The target, an ArsR/SmtB family metalloregulator transcription factor from Ectobacillus ponti (possibly one domain of it), has this sequence: MAISKERFEEVADQLRVLSHPTRLQIMSLLFQNEKMNVSTIHATLDIPQSTASQHISKLKSAGLVQGTRDGLEILYEVNKENVQELKQAIQKAS

The starting binder, a nanobody, has this sequence: QVQLQESGGGLVQPGGSLRLSCAASGTISDIDFMGWYRQAPGKERELVASIFLGVVKTYAESVEGRFTISRDNVKNTLYLQMNSLKPEDTAMYYCRDYFSGSWGQGTQVTVSS

The site is largely helical. On the target, Leu15, Leu18, Pro21, Leu24, Met27 and Phe31 offer nonpolar surface, interspersed with polar Gln25, Ser28 and Gln32 and with Ser19 and His20 in a loop. Another helical stretch supplies Val83, Gln84, Leu86, Lys87 and Ile90. The nanobody meets this surface with all three binding loops, CDR1, CDR2 and CDR3. Residues are numbered sequentially along each chain, with no antibody numbering scheme.

All structures and binding outcomes here come from computation, not measurement. Each variant is built on the current lead, the best design up to that point, and compared with it.

We begin in CDR1 with phenylalanine 33 to valine. The binder's ring lies against the target's Leu24, Met27, Ser28 and Phe31. This variant is predicted to bind worse, and no reliable bound arrangement emerges for it. A short, branched side chain probably cannot span the same patch, so the starting design remains the lead.

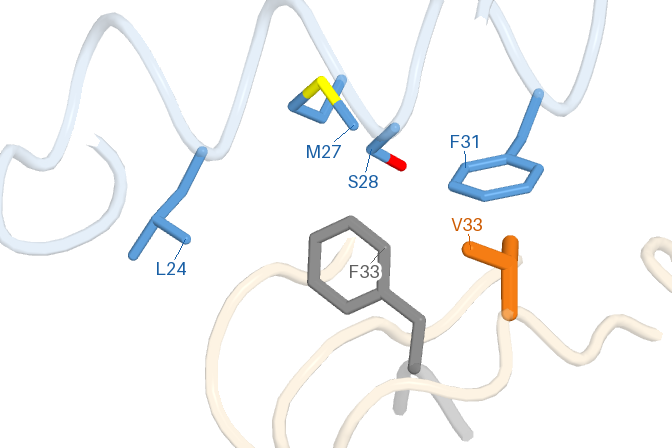
Phenylalanine 33 to valine, with the old side chain in gray, the new one in orange, and the target's Leu24, Met27, Ser28 and Phe31 in blue. Throughout, dashed lines are the polar contacts of just the one model drawn; only those that persist from model to model count as bonds in the text.

The same ring, with the same neighbors, is next changed from phenylalanine 33 to asparagine. Predicted affinity is about unchanged, and the substitution is not kept. Asn33 only grazes the target's Phe31, and the nanobody shifts. Binder Tyr37, Leu47 and Ser50 now engage the target's Gln32, while Phe52 leaves Leu18 and Leu53 leaves Leu86 and Lys87. The new contacts may offset the losses, so a similar outcome need not mean a similar interface.

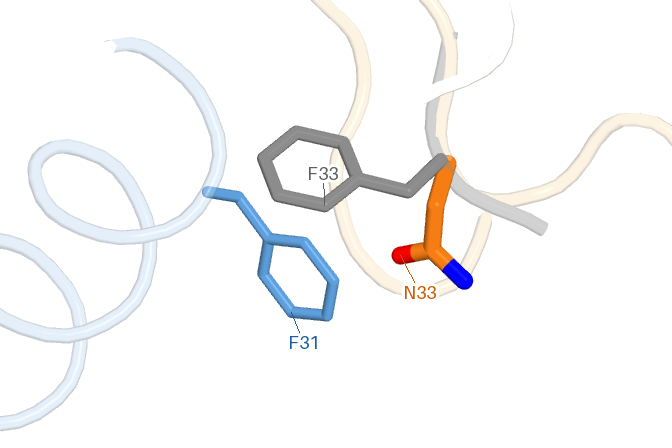
Phenylalanine 33 to asparagine beside the target's Phe31, with the old binder laid onto the new pose.

In CDR2, one variant combines phenylalanine 52 to methionine with leucine 53 to isoleucine. Phe52 touches the target's Leu18, Leu24 and Val83, and Leu53 touches Leu86, Lys87 and Ile90. The modelled interaction gets weaker, and the binder cannot be placed with confidence. Both replacements are nonpolar, which suggests that shape matters here, though we cannot tell which one is responsible.

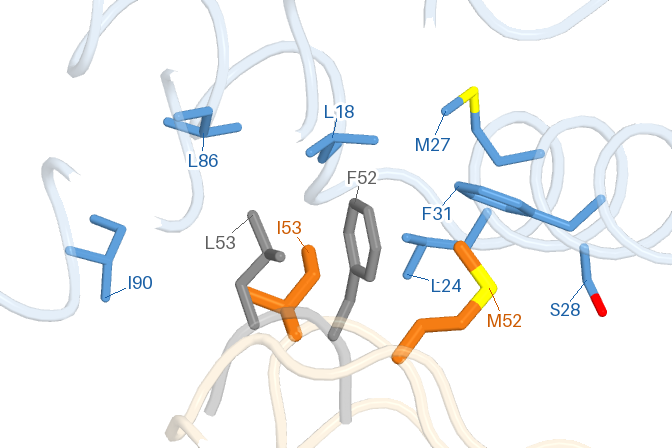
Phenylalanine 52 to methionine and leucine 53 to isoleucine, with target residues including Leu18, Leu24, Leu86 and Ile90.

Another pairing is phenylalanine 52 to leucine with tyrosine 98 to arginine. The first removes the ring from the target's Leu18, Leu24 and Val83, and the second replaces a CDR3 residue resting on Ser28. The pair scores below the lead, with no dependable model of the complex. Lost ring surface or the added positive charge could be the cause.

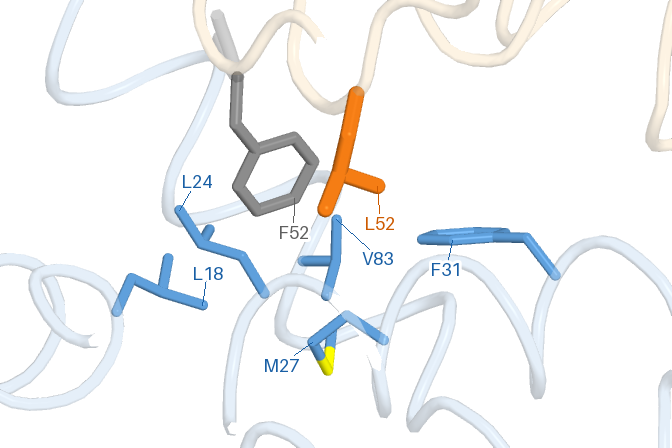
Phenylalanine 52 to leucine, with the target's Leu18, Leu24, Met27, Phe31 and Val83.

Now take leucine 53 to phenylalanine, where the binder meets the target's Leu86, Lys87 and Ile90. The predicted effect is roughly neutral, and the lead stays. Phe53 touches Leu18 and Leu86 in a shifted pose. Binder Phe33 trades Leu24 and Ser28 for Lys87, Phe52 trades Leu18 for Ser28, and Tyr98 reaches Phe31. The larger ring seems to be accommodated by rearranging the interface.

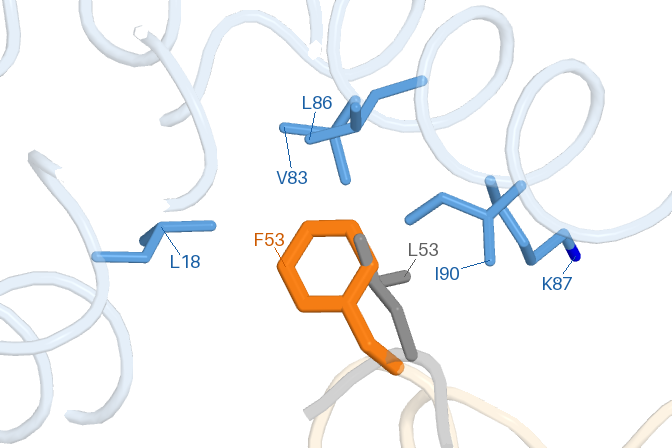
Leucine 53 to phenylalanine, with the target's Leu18, Val83, Leu86, Lys87 and Ile90.

Serine 50 to isoleucine and threonine 58 to valine are made together in CDR2. Ser50 only brushes the target's Leu24, while Thr58 lies against it. Predicted affinity increases greatly, and the variant becomes the current lead with both substitutions. Ile50 now presses on Leu24, and Val58 covers Ser19, Pro21 and Leu24. The backbone of binder Tyr98 gains a hydrogen bond to Ser28, while Val56 loses touch with Ser19. Burying a hydroxyl without a partner is costly, so hydrocarbon side chains plausibly suit this leucine and proline surface better. This variant alone cannot divide the credit.

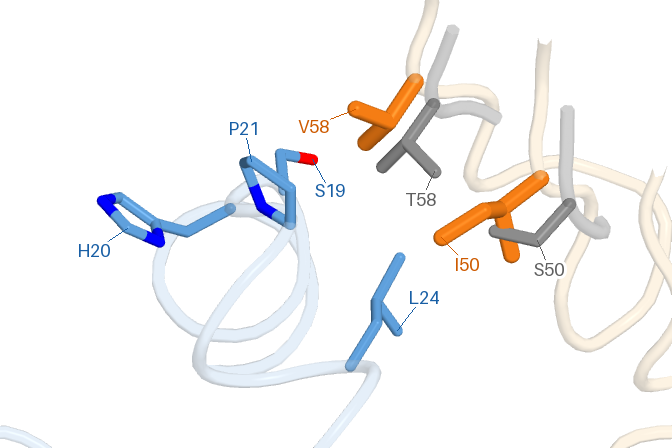
Serine 50 to isoleucine and threonine 58 to valine, with the target's Ser19, His20, Pro21 and Leu24.

Valine 58 to leucine lengthens the side chain covering the target's Ser19, Pro21 and Leu24. The variant scores about level with the lead, which keeps its valine. Leu58 adds His20 to those contacts, and binder Val55 reaches Leu15. There appears to be room for a larger nonpolar group, but little reward for it.

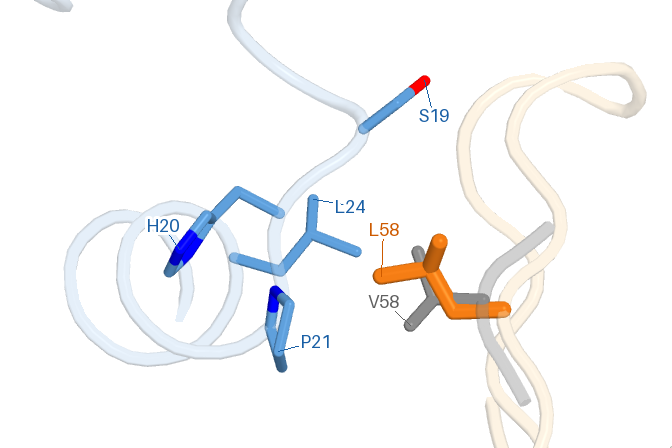
Valine 58 to leucine, with the target's Ser19, His20, Pro21 and Leu24.

Valine 58 to glycine removes the side chain from that same patch. The modelled interaction gets much weaker. Gly58 has only a faint contact with the target's Leu24, and the backbone of binder Tyr98 loses its hydrogen bonds to Ser28 and Gln32. New contacts from binder Leu47 to Gln25 and from Arg96 to Gln32 do not compensate. Nonpolar bulk at position 58 probably helps seat the whole nanobody.

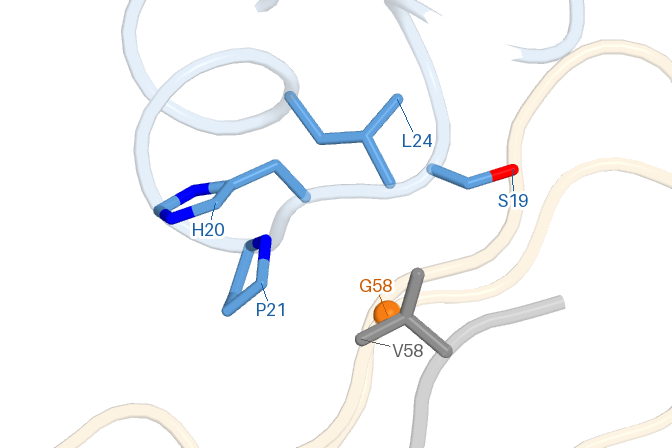
Valine 58 to glycine, with the target's Ser19, His20, Pro21 and Leu24.

Nearby, valine 55 to aspartate alters a binder residue that leans on the target's Ile90. The predicted effect is strongly negative, and no trustworthy pose is found. A carboxylate would likely have to shed water beside a hydrocarbon that offers it no hydrogen bond or opposite charge.

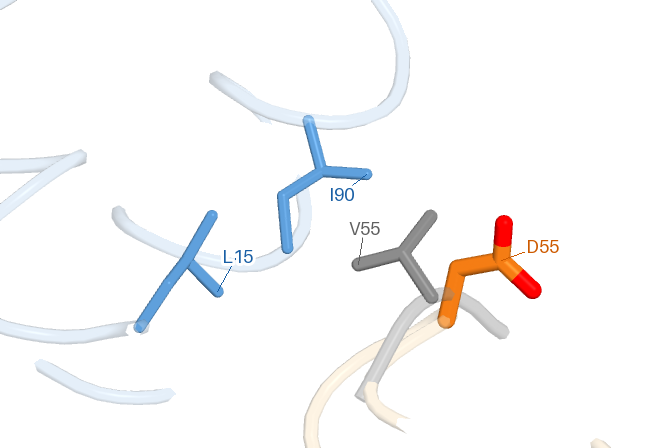
Valine 55 to aspartate near the target's Leu15 and Ile90, with the variant laid onto the earlier design's pose.

Leucine 53 to tyrosine returns us to the contact with the target's Leu86, Lys87 and Ile90. This variant is predicted to bind far worse, and its placement is uncertain. Since phenylalanine was tolerated here, the hydroxyl is a reasonable suspect. That comparison was made on an earlier lead and involved a shift, however, so ring size may also matter.

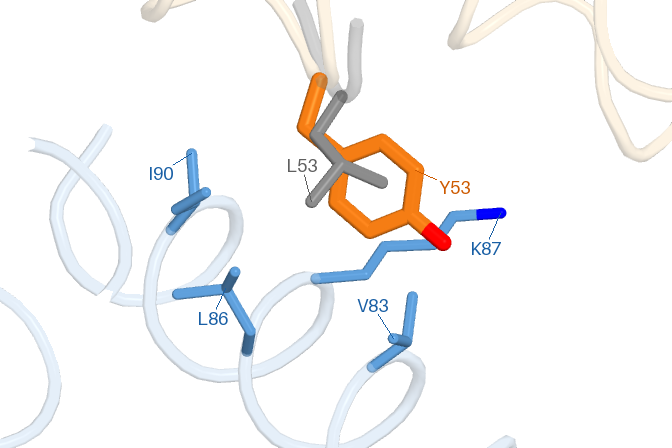
Leucine 53 to tyrosine, with the target's Val83, Leu86, Lys87 and Ile90.

Consider valine 56 to leucine together with valine 58 to threonine. In the lead, Val56 touches the target's Leu18, and Val58 touches Ser19, Pro21 and Leu24. Predicted affinity decreases sharply. Leu56 keeps Leu18 and adds Leu15, but Thr58 retains only Pro21. Uncovering Leu24 may contribute, although the longer side chain at position 56 could share the blame.

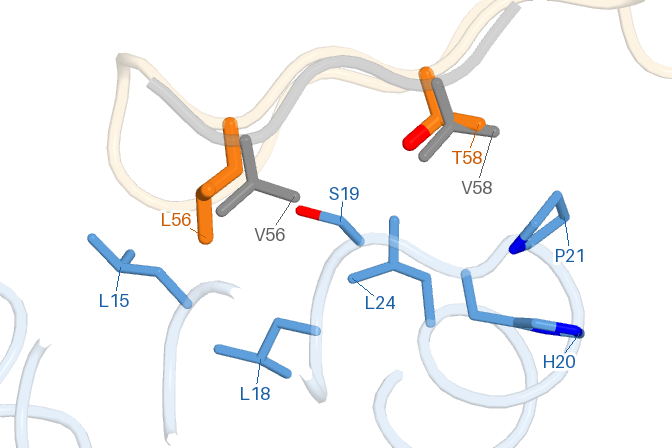
Valine 56 to leucine and valine 58 to threonine, with the target's Leu15, Leu18, Ser19, His20, Pro21 and Leu24.

Phenylalanine 33 to alanine leaves a methyl group where the ring meets the target's Leu24, Met27, Ser28 and Phe31. The variant scores far below the lead and yields no convincing complex. Presumably the patch is left uncovered, without the alternative arrangement that asparagine found in the starting design.

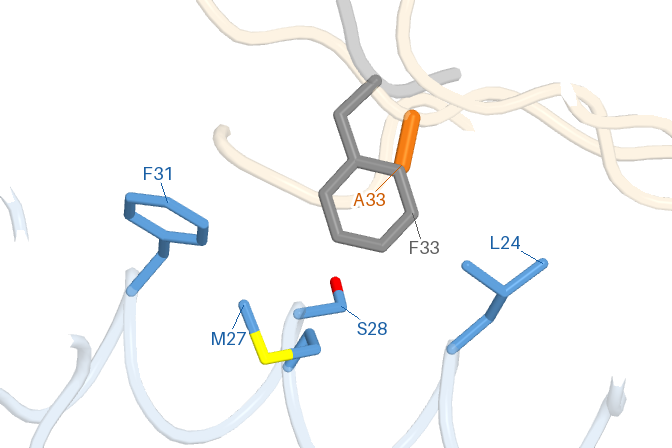
Phenylalanine 33 to alanine, with the target's Leu24, Met27, Ser28 and Phe31.

In CDR3, phenylalanine 99 to valine replaces a ring that rests against the target's Phe31. The modelled interaction gets stronger, and Val99 is carried forward in the new lead. It makes only glancing contact with Phe31 and Gln32, so the contacts do not explain the gain. Perhaps a smaller side chain lets the loop settle more easily.

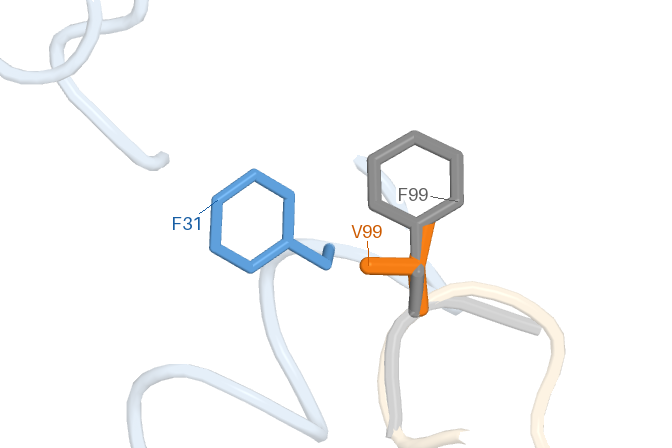
Phenylalanine 99 to valine beside the target's Phe31.

Phenylalanine 33 to leucine puts an aliphatic group in place of the ring on the target's Leu24, Met27, Ser28 and Phe31. The result is predicted to bind much worse. Leu33 keeps the other neighbors but loses Leu24. Although binder Phe52 gains Met27, Asp30 loses its hydrogen bond to Gln84 and its salt bridge to Lys87, and the Tyr98 backbone lets go of Ser28. In this pose, the ring's reach seems to support polar contacts elsewhere.

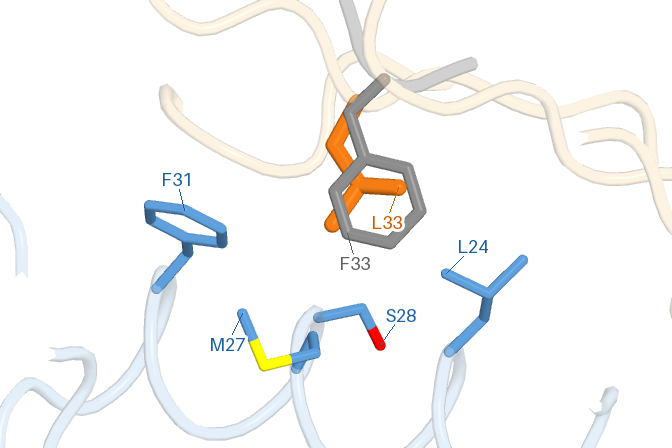
Phenylalanine 33 to leucine, with the target's Leu24, Met27, Ser28 and Phe31.

With valine 56 to tyrosine, the binder residue touching the target's Leu18 becomes aromatic. Here the predicted effect is large and negative. Tyr56 leaves Leu18, lies against Leu15 and Ser19, and hydrogen-bonds to the Leu15 backbone. Meanwhile binder Asp30 loses its links to Gln84 and Lys87, and Val58 loses Ser19. The bulky ring probably unsettles the fit by more than its new hydrogen bond is worth.

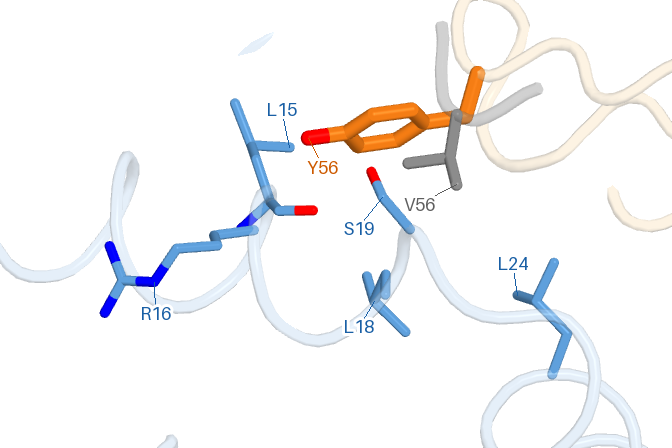
Valine 56 to tyrosine, with the target's Leu15, Arg16, Leu18, Ser19 and Leu24.

Next comes valine 58 to threonine by itself. In the current lead, the valine touches the target's Ser19, His20, Pro21 and Leu24. Predicted affinity decreases. Thr58 merely skims Leu24, and the salt bridge from binder Asp30 to Lys87 disappears. The two side chains are nearly the same shape, so this comparison points to a preference for methyl over hydroxyl. It also suggests that Val58 contributed to the earlier joint gain with Ile50.

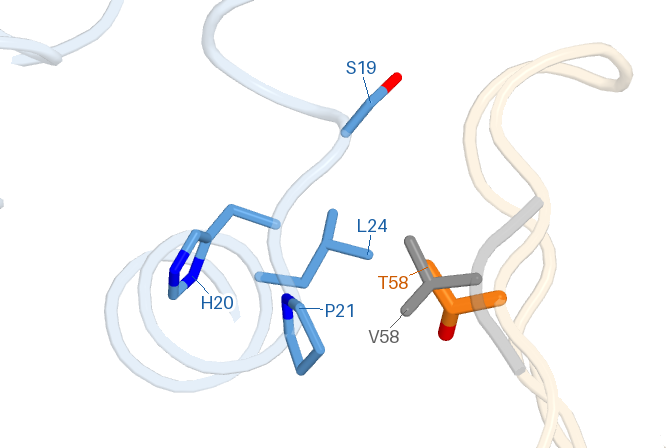
Valine 58 to threonine, with the target's Ser19, His20, Pro21 and Leu24.

Tyrosine 98 to glutamate changes a CDR3 residue that lies against the target's Ser28 and hydrogen-bonds through its backbone to Ser28 and Gln32. This variant scores far above the lead and replaces it. Glu98 preserves those contacts and adds a side-chain hydrogen bond to Ser28, while binder Val99 settles against Phe31. A carboxylate is a good acceptor for a serine hydroxyl, which may explain why charge suits this polar spot.

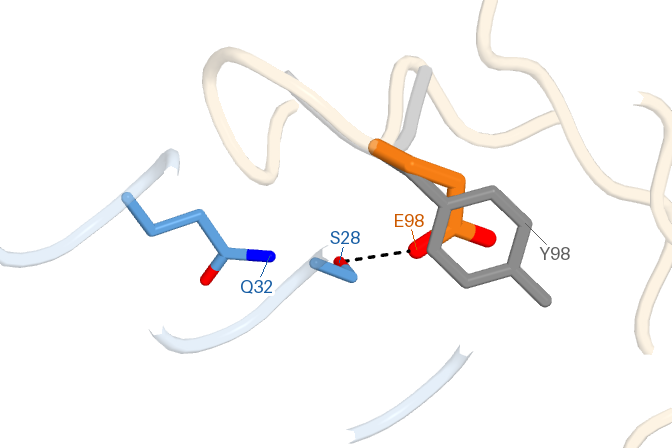
Tyrosine 98 to glutamate, with the target's Ser28 and Gln32.

Phenylalanine 52 to tyrosine adds a hydroxyl to a ring that now touches the target's Leu18, Leu24 and Phe31. The modelled interaction gets weaker, so phenylalanine stays. Tyr52 has the same neighbors, and the contacts alone give no explanation. One possibility is that the hydroxyl lacks a partner in these nonpolar surroundings.

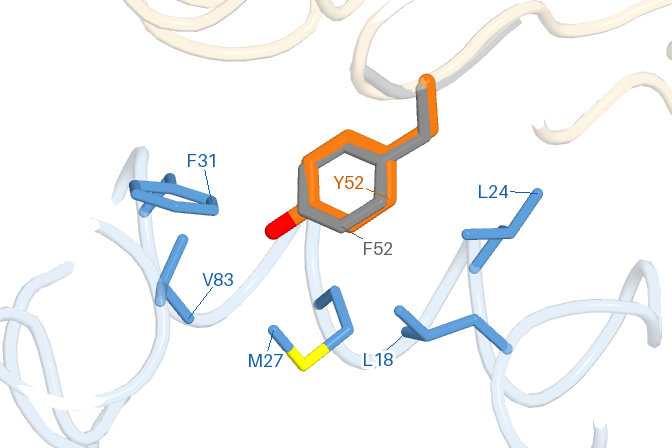
Phenylalanine 52 to tyrosine, with the target's Leu18, Leu24, Met27, Phe31 and Val83.

Phenylalanine 33 to tryptophan is paired with valine 58 to serine. Phe33 covers the target's Leu24, Met27, Ser28 and Phe31, and Val58 covers Ser19, His20, Pro21 and Leu24. The pair is predicted to bind far worse. Trp33 loses Leu24, and Ser58 keeps only Pro21. Binder Leu47 gains Gln25, but Phe52 leaves Phe31 and the Asp30 salt bridge to Lys87 breaks. Both positions give up Leu24, a plausible cause, though their effects cannot be separated.

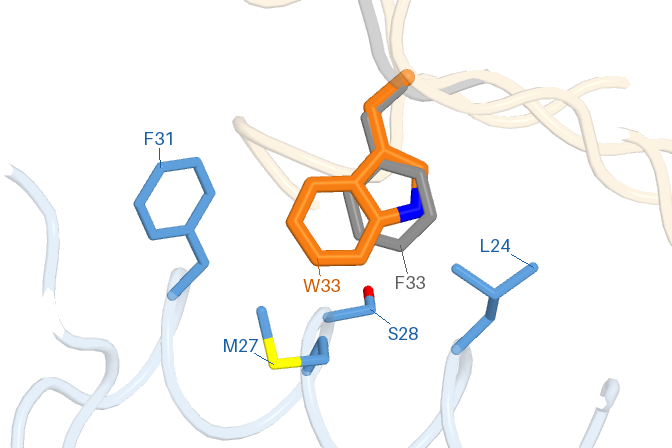
Phenylalanine 33 to tryptophan, with the target's Leu24, Met27, Ser28 and Phe31.

The best design overall carries serine 50 to isoleucine, threonine 58 to valine, tyrosine 98 to glutamate and phenylalanine 99 to valine. It is predicted to bind far better than the starting nanobody, and its interface is modelled with confidence.

Its sequence is: QVQLQESGGGLVQPGGSLRLSCAASGTISDIDFMGWYRQAPGKERELVAIIFLGVVKVYAESVEGRFTISRDNVKNTLYLQMNSLKPEDTAMYYCRDEVSGSWGQGTQVTVSS

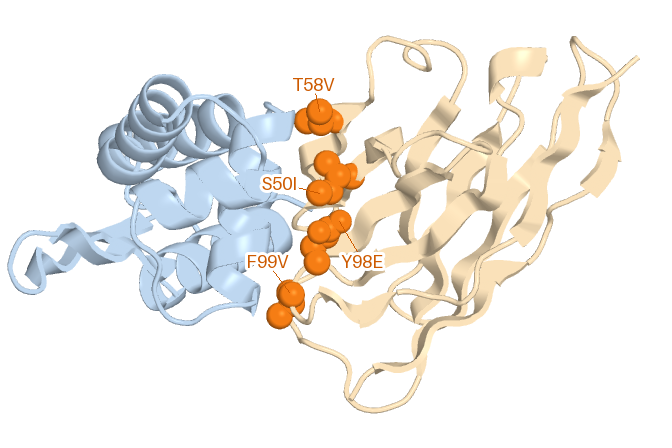
The final complex, with the target in pale blue, the binder in pale orange and the side chains that differ from the start as orange spheres.

For this target, the predictions favor close nonpolar cover around Leu24, supplied by binder Phe33, Ile50, Phe52 and Val58. Phenylalanine is the preferred residue at 33 and 52. Asparagine at 33 breaks even only in a different pose, and Ile50 has not been assessed alone. Position 58 takes valine or leucine. Binder Leu53 and Val55 provide aliphatic contact with the target's helix around Ile90, and a compact Val56 suits Leu18.

Polar groups are favored where they have partners: binder Glu98 at the target's Ser28, with backbone hydrogen bonds to Ser28 and Gln32, and Asp30 at Gln84 and Lys87, although Asp30 itself is never varied. At position 99, valine is preferred to phenylalanine beside the target's Phe31. The predictions argue against smaller aliphatic residues at 33, tyrosine at 52, 53 or 56, aspartate at 55, and glycine or a hydroxyl-bearing side chain at 58.